The target is an integral membrane protein from fungi of the Eurotiomycetidae, and the sequence used here may be only one domain of it.

Target: MASEHMAPRTLMRIAPLVTSTCSLWYSFDQDFLMGVFLHPDRLDQRDKLLPSSSRSFFSSGFVRVVGLLGLTLLSGGYNAFVDKPSRESLYWYTTGTLLAASHLIFVPFAAPNVQTIIEDRSQGVPTTGLDSWLFVHRVRTWAVDLAAWTCFVIGTCCPVIPTAC

Starting design, an 87-residue minibinder: DKEKKELIKYFRELIRIKIKKYKKYEKVGKLLEDLDDSDDDNDDDVKEFLKAYKKAVKNVNKDFKKTFKLFFKIAIAIIKIVEELKK

Predicted structure:
């Protein structure tokens, strides 16, 4: 029994949808991992443990965030500029790629909060940086990452469900 | 039929991955709560918590490749089902 192969073009059409889905999936994991320190029953220990824990979290997360964003931009850009789909899908791939790129706007707002948490700049109250970081993270997830993902859903679906466009 | 059963299987596996992660977050949270309930901060207990947190972070990273493959398989299965319905 021979396995079926998807056409390379079809695989490239779905690639930004898959990578942006993984980005959203990871964004929710980040929310849970850092959210453990904001639970009311853990207030007394969080200031002591947060800098060391966050170093582990942020150091391993950097590669994943940059990697997934890069794959989304490359695959989305390929569909927008190189092997273009129909006019309707092209709009959504282009818009989704631009929205994904706007993730970089949030870096200056998130980076100081990471430094506050890791370096304990608030004299033993690193939870101030954590609250600010989570706010920026949630705004970015819901305003940018979800919007880009929705664009890639619509763009991918146009050729399969033409009446949806 | 076959493609629909595979799709259900992929979604079940995604849910199992997420539930497994949640249980690890809960265990980390309980270790932090146990430290908070103690009047004495113990270096060994602090090191135990930090090991558990690093392990939870590692498990999130470990499941990335599996999660990526599952979402890709789901997208392919959906396309195949829709193409079959057009016939």
């Amino acid at each position: 029994m021979a396995s079926e192969h998807m056409a390379p073009r079809t695989l490239m059409r779905i690639a930004p949808l898959v990578t942006s889905t993984c980005s959203l999936w990871y964004s929710f994991d980040q929310d849970f991992l850092m959210g453990v320190f904001l639970h009311p029953d853990r207030l007394d220990q969080r200031d002591k443990l947060l800098p060391s824990s966050s170093r582990s979290f942020f150091s391993s997360g950097f590669v994943r965030v940059v990697g997934l964003l890069g794959l989304t931009l490359l695959s989305g850009g390929y569909n927008a500029f190189v092997d273009k789909p129909s006019r309707e899908s092209l709009y959504w791939y282009t818009t989704g790629t631009l929205l994904a790129a706007s993730h970089l706007i949030f870096v200056p707002f998130a980076a100081p909060n990471v430094q506050t948490i890791i370096e304990d700049r608030s004299q033993g109250v690193p939870t101030t940086g954590l609250d600010s970081w989570l706010f920026v993270h949630r705004v970015r997830t819901w305003a940018v990452d979800l919007a880009a993902w929705t664009c890639f859903v619509i763009g991918t679906c146009c050729p399969v469900i033409p009446t949806a466009c | 039929d076959k493609e629909k059963k595979e799709l259900i299987k992929y979604f079940r596996e995604l849910i199992r991955i997420k539930i497994k992660k949640y249980k690890k977050y809960e265990k980390v949270g309980k270790l932090l709560e146990d430290l908070d309930d103690s009047d004495d901060d113990n270096d060994d207990d602090v090191k135990e918590f930090l090991k558990a947190y690093k392990k939870a972070v590692k498990n999130v990273n470990k499941d990335f490749k599996k999660t990526f493959k599952l979402f890709f398989k789901i997208a392919i299965a959906i396309i195949k089902i829709v193409e079959e319905l057009k016939k």

The site was mostly helical, running from target L11 through W25 and F37 to R64 and L68, with a loop presenting R42. The binder laid two helices across it. All structures were computed, and each effect came from comparing predicted interfaces, with nothing measured. Each design added mutations to the baseline, the best binder so far.

## Design 1: F49I, I79T, V82L

Binder F49 rested on target F37 and L49, I79 grazed I14, and V82 touched V160. Together, the mutations compromised predicted affinity. L82 added target I161 and T79 still grazed I14, but I49 no longer reached F37, and hydrogen bonds shifted elsewhere. Losing the contact between aromatic rings was one plausible cost.

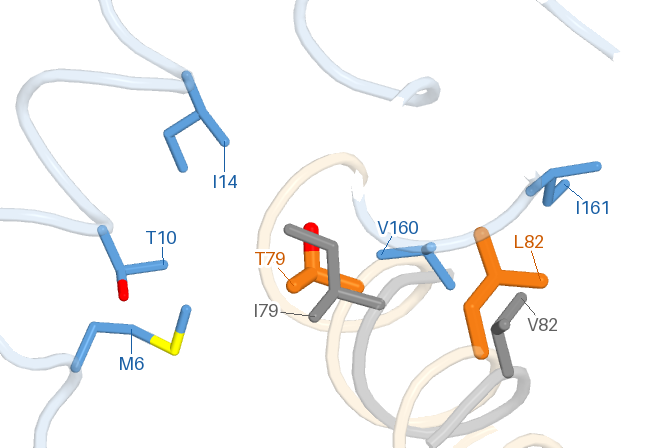
V82L and I79T near target I14, V160 and I161, with old side chains gray, new ones orange and target residues blue. The close-ups each come from a single predicted structure, whose polar contacts are dashed; only those that persist from model to model count as bonds in the text.

## Design 2: F64L

Binder F64 lay against target R64 and L68. Relative to the baseline, F64L was predicted to bind better. Leucine kept both partners and added target Y26. Elsewhere, binder E33 gained a salt bridge to R42, while N61 lost its hydrogen bond to R64. The smaller, branched side chain may have let the helix settle more snugly. This became the baseline.

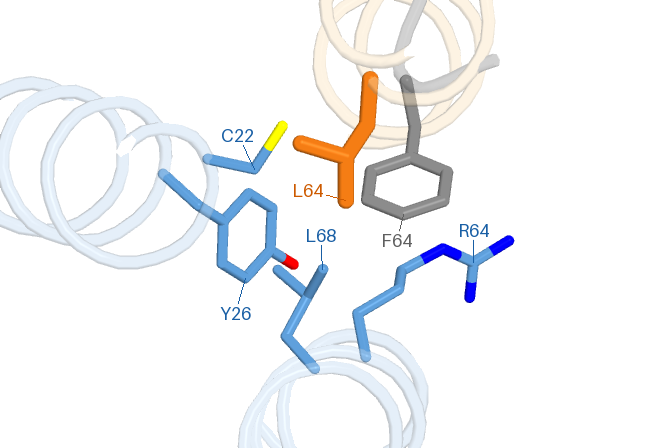
F64L with target C22, Y26, R64 and L68.

## Design 3: Y22M, D36S, F68L

Binder Y22 touched target F32, and F68 covered V18, T19 and C22. Binder D36 hydrogen-bonded to the backbone of target residues 43 to 45, close to the like charge of D44.

With these mutations in place, the modelled binder appeared to outbind the baseline. M22 kept F32, L68 kept T19 and C22, and binder L64 now reached C22 too. S36 only brushed R42 and Q45. Relief of repulsion from D44 may have outweighed the lost hydrogen bonds, though no mutation was tested separately. All three were carried forward.

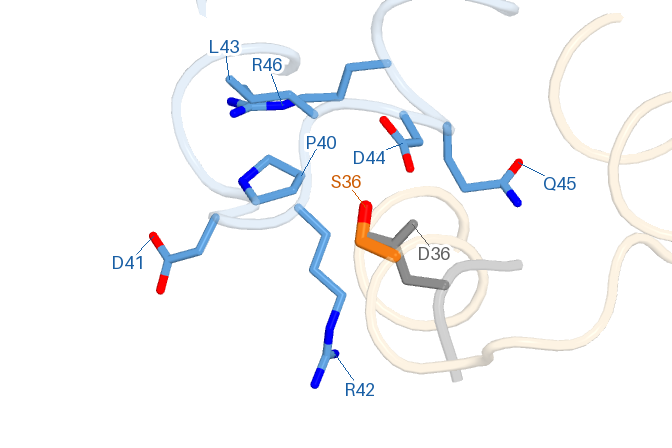
D36S beside target R42, L43, D44 and Q45.

## Design 4: Y25I, V28A

Binder Y25 hydrogen-bonded to target D29 and leaned on F32 and L33, while V28 touched V36. The pair rendered the binder more potent in the prediction. I25 retained F32 and L33 without the hydrogen bond, and A28 had no steady partner. Smaller side chains may have fitted this hydrophobic patch more easily, but the contacts alone did not explain the gain. Both joined the baseline.

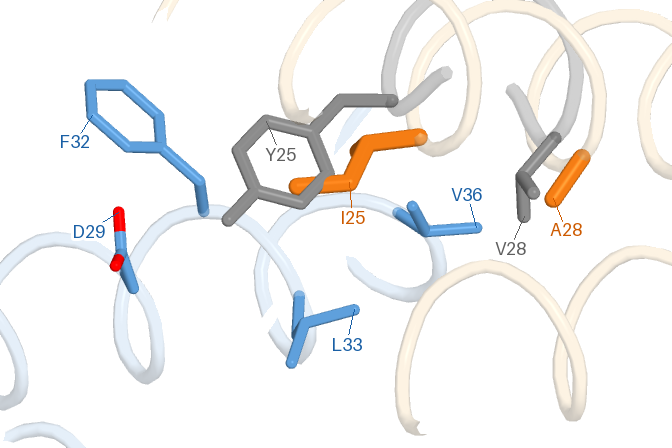
Y25I and V28A with target D29, F32, L33 and V36.

## Design 5: V46E, Y53F, T67V

Binder V46 skimmed target L49, and T67 sat on W25. Binder Y53 nestled among L33, V36, F37 and S53, hydrogen-bonding to the L33 backbone. The mutations left predicted affinity about the same and were not kept. E46 formed a salt bridge with target K48, V67 stayed on W25, and F53 traded the hydrogen bond for contact with M34. The tyrosine's ring seemed to matter more than its hydroxyl.

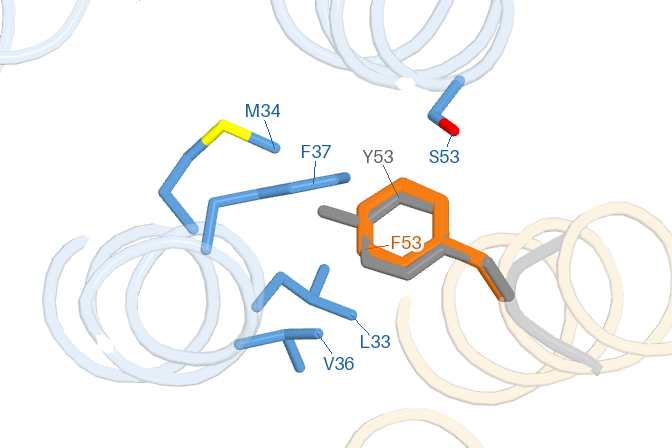
Y53F among target L33, M34, V36, F37 and S53.

## Design 6: V57I

Binder V57 contacted target L33 and F57. Relative to the baseline, V57I was predicted to bind about equally well. The extra carbon reached target S56, apparently adding too little buried surface to matter.

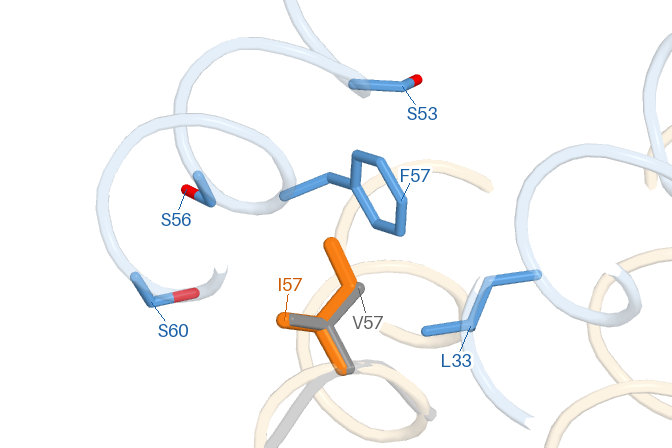
V57I with target L33, S56 and F57.

## Design 7: F72L

Binder F72 spanned target I14, A15 and V18. With F72L in place, the binder appeared to match the baseline's predicted affinity. Leucine let go of A15 but held the other two, suggesting that this aliphatic patch did not need a ring.

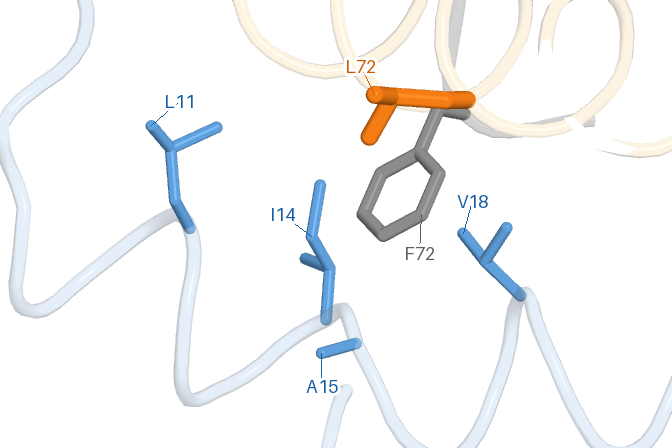
F72L facing target I14, A15 and V18.

## Design 8: L32E, D40T, V57T

Binder L32 sat against target V36, F37 and R42, V57 touched L33 and F57, and D40 had no consistent partner. These mutations rendered the binder less potent in the model. E32 gained a salt bridge to target R46 but lost F37 and R42. T57 lost L33, and T40 just grazed Q45. Replacing hydrophobic contacts with polar groups probably cost more than the salt bridge returned.

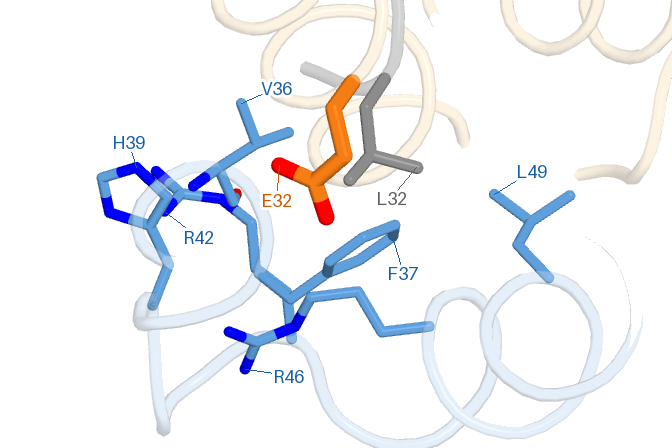
L32E near target V36, F37, R42 and R46.

## Design 9: D40E, Y53F

Binder D40, in the loop, made no lasting contact, while Y53 held the patch around target L33 and F37. The mutations spared predicted affinity. E40 also found no partner, and F53 again added M34, further suggesting that the hydroxyl was dispensable.

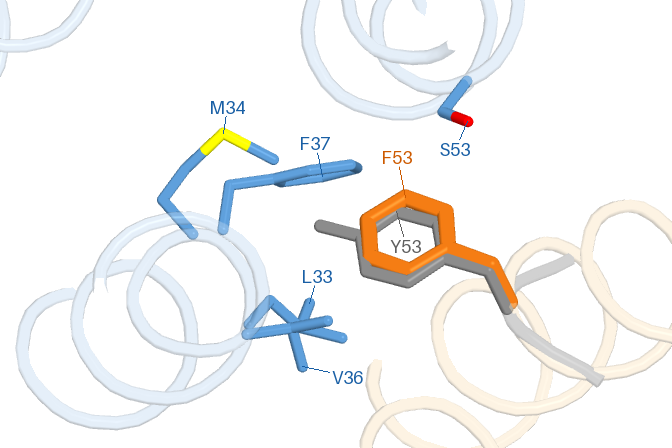
Y53F with target L33, M34 and F37.

## Design 10: L35I, T67V, F72L

Binder L35 touched target Q45, T67 touched W25, and F72 covered I14, A15 and V18. Relative to the baseline, this design was expected to bind about the same. I35 and V67 kept their partners, while L72 retained only V18. These positions seemed tolerant of conservative swaps.

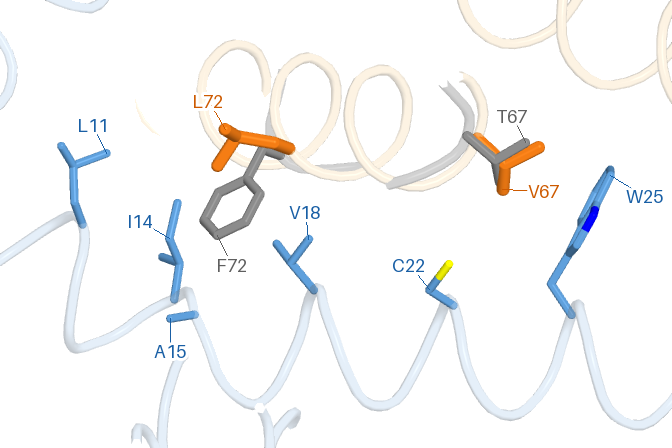
F72L and T67V along target I14, V18 and W25.

## Design 11: V46E

Binder V46 made only glancing contact with target L49. With V46E alone in place, the model appeared level with the baseline. Glutamate lay against K48 and L49, forming a salt bridge with the lysine. Such pairs often yield little, because both charges must shed water to meet.

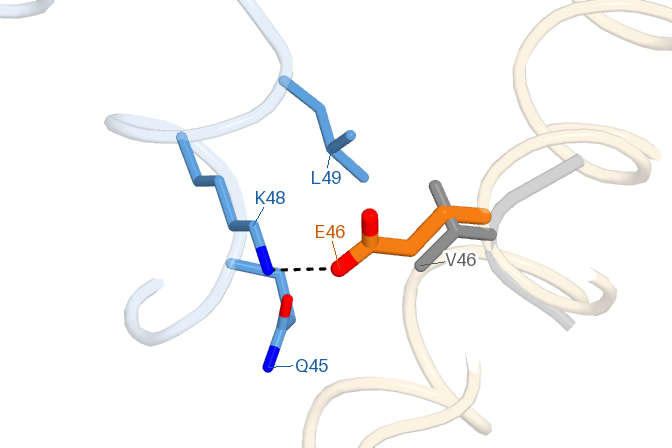
V46E with target Q45, K48 and L49.

## Design 12: L68Q

Binder L68 touched target V18, T19 and C22 in the baseline. L68Q left the binder neither more nor less potent in the prediction. Glutamine kept only C22, which binder L64 no longer reached. Why these losses cost so little was unclear.

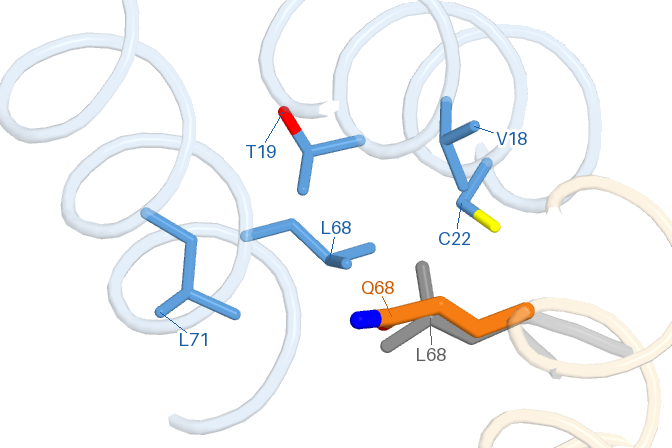
L68Q near target V18, T19 and C22.

## Design 13: F49L, Y53P, L68F

Binder F49 and Y53 both pressed on target F37, with Y53 also reaching L33, V36 and S53. Binder L68 lay on V18, T19 and C22.

The mutations severely compromised predicted affinity. Leucine at 49 lost F37, and P53 lost L33, V36 and the hydrogen bond, while F68 kept the same partners. Removing both rings was a likely cause, compounded by proline's tendency to disrupt a helix.

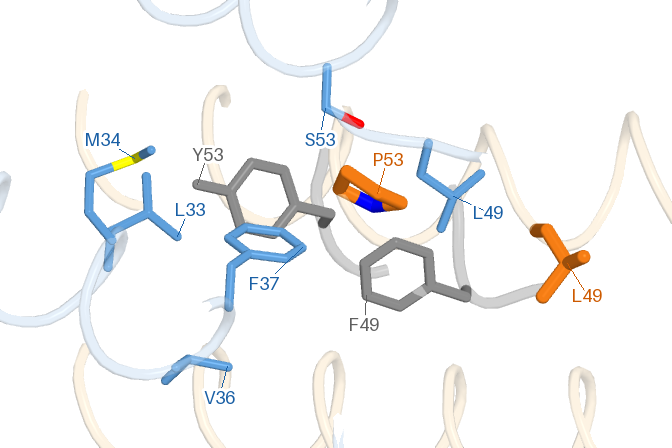
Y53P and F49L with target L33, V36, F37 and L49.

## Design 14: E33D, Y53K

Binder E33 formed a salt bridge with target R42, and Y53 occupied the patch at L33, V36 and F37. Relative to the baseline, this design was predicted to bind worse. D33 preserved the salt bridge. K53 hydrogen-bonded to target S53 and S54 but gave up L33 and V36, and binder L14, K21 and V57 also lost contacts. Putting a charge in this greasy spot was the likelier cause.

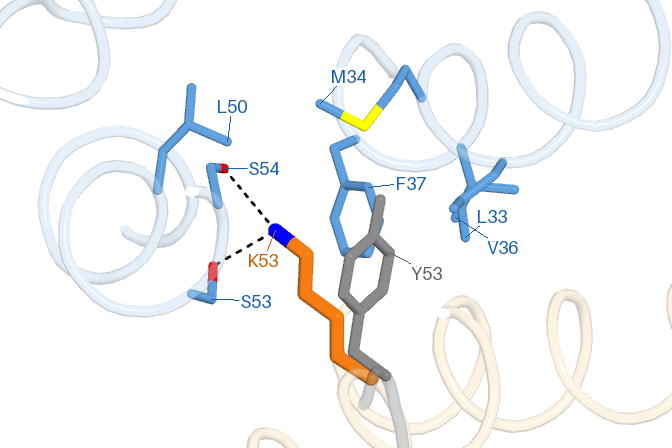
Y53K with target L33, F37, S53 and S54.

## Design 15: V57T

Binder V57 rested on target L33 and F57. With V57T in place, predicted binding appeared to match the baseline. Threonine, similar in shape, kept F57 but lost L33. That tolerance pointed to L32E as the main suspect in design 8.

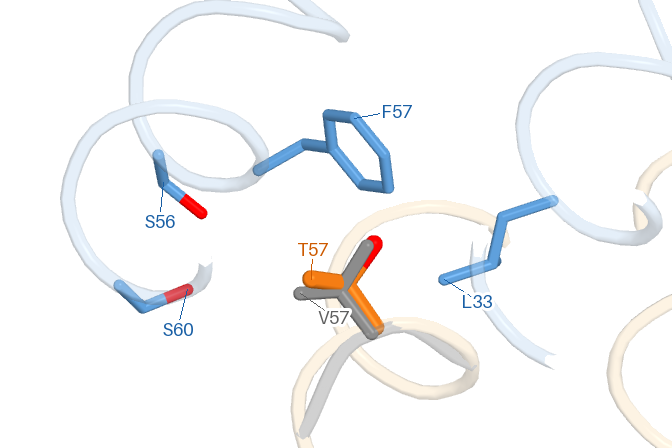
V57T with target L33 and F57.

## Design 16: V46L

Binder V46 lay just within reach of target L49. V46L rendered the binder no more or less potent in the model. Leucine made firmer contact, and binder D41 formed a salt bridge with K48, but this edge of the site seemed to contribute little.

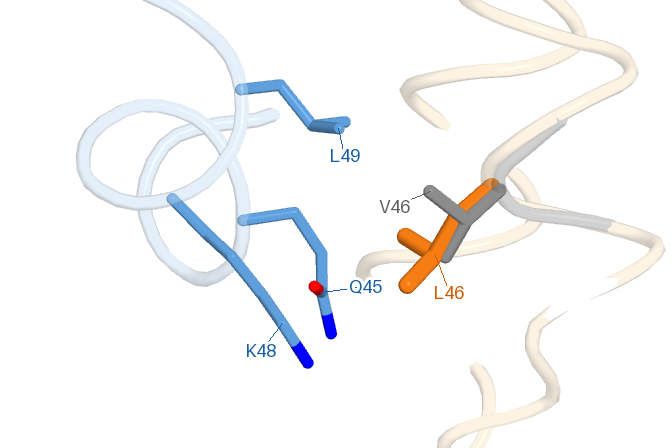
V46L beside target K48 and L49.

## Design 17: D37K, Y53F

Binder D37 had no stable target contact, while Y53 lay among L33, V36, F37 and S53. The mutations left predicted affinity essentially unchanged. K37 remained unpaired, likely making the charge reversal harmless, and F53 kept the tyrosine's neighbors while adding M34.

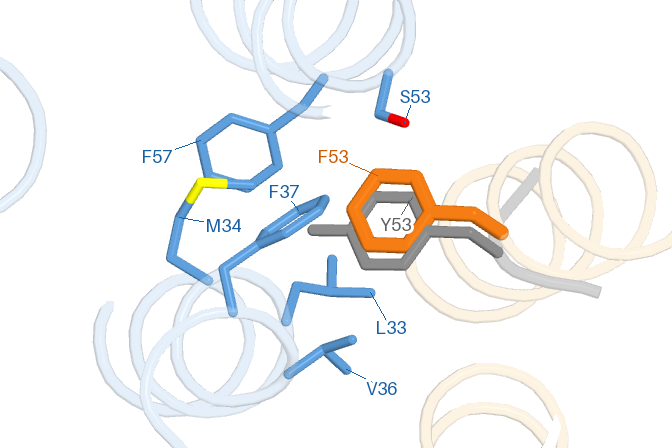
Y53F against target L33, M34, V36 and F37.

## Design 18: S36E

Binder S36 touched target R42. Relative to the baseline, S36E was expected to bind about as well. Glutamate contacted L43, Q45 and R46, forming a salt bridge with R46. Its greater length may have let it avoid target D44, unlike the original aspartate, though it offered no advantage over serine.

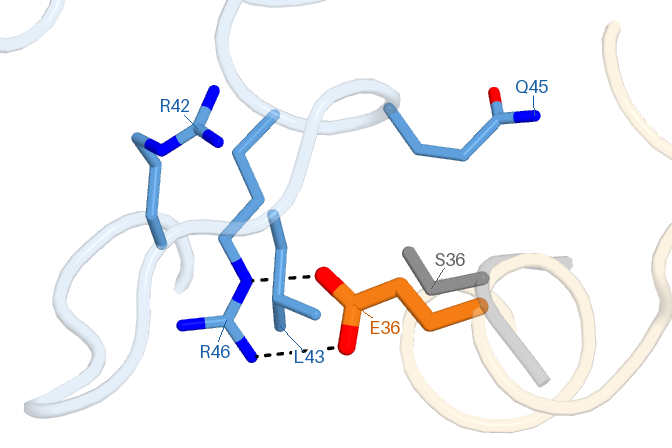
S36E with target R42, L43, Q45 and R46.

## What the target wants

Design 4 was the best overall, combining Y22M, Y25I, V28A, D36S, F64L and F68L. Its interface was confidently modelled, and it was predicted to bind far better than the start.

Final sequence: DKEKKELIKYFRELIRIKIKKMKKIEKAGKLLEDLSDSDDDNDDDVKEFLKAYKKAVKNVNKDLKKTLKLFFKIAIAIIKIVEELKK

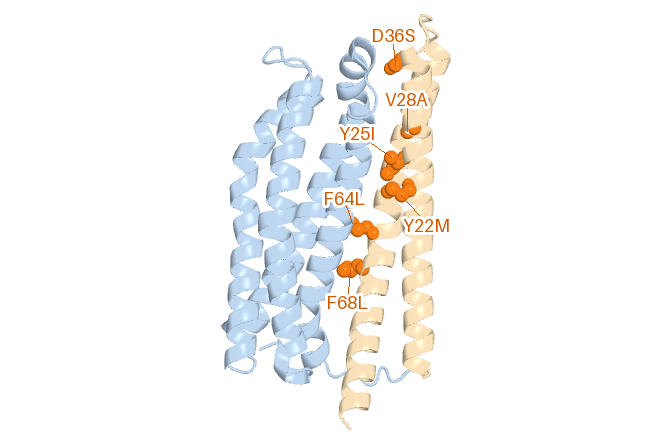
The final complex, with the target pale blue, the binder pale orange and side chains that differ from the start as orange spheres.

The predictions favored a hydrophobic core around target L33, V36 and F37, supplied by binder L32, F49 and either tyrosine or phenylalanine at 53. Every design that fell behind had put a charge at 32 or 53 or removed a ring at 49 or 53, always alongside other mutations. Those changes, and proline in this helix, looked best avoided.

Leucine at binder 64, facing target Y26, R64 and L68, was the only gain traced to a single mutation. The predictions also favored, in combination, M22 and I25 against target F32, a small residue at 28, leucine at 68, and serine replacing the aspartate near target D44. Binder L14 and F71 on target W25, and K18 and K21 paired with D29, were part of the interface but were never varied.

Binder positions 46, 57, 67, 68 and 72 tolerated substitution, and new salt bridges to target K48 or R46 brought no predicted gain. Well-fitting hydrophobic side chains appeared to matter more than extra charge pairs.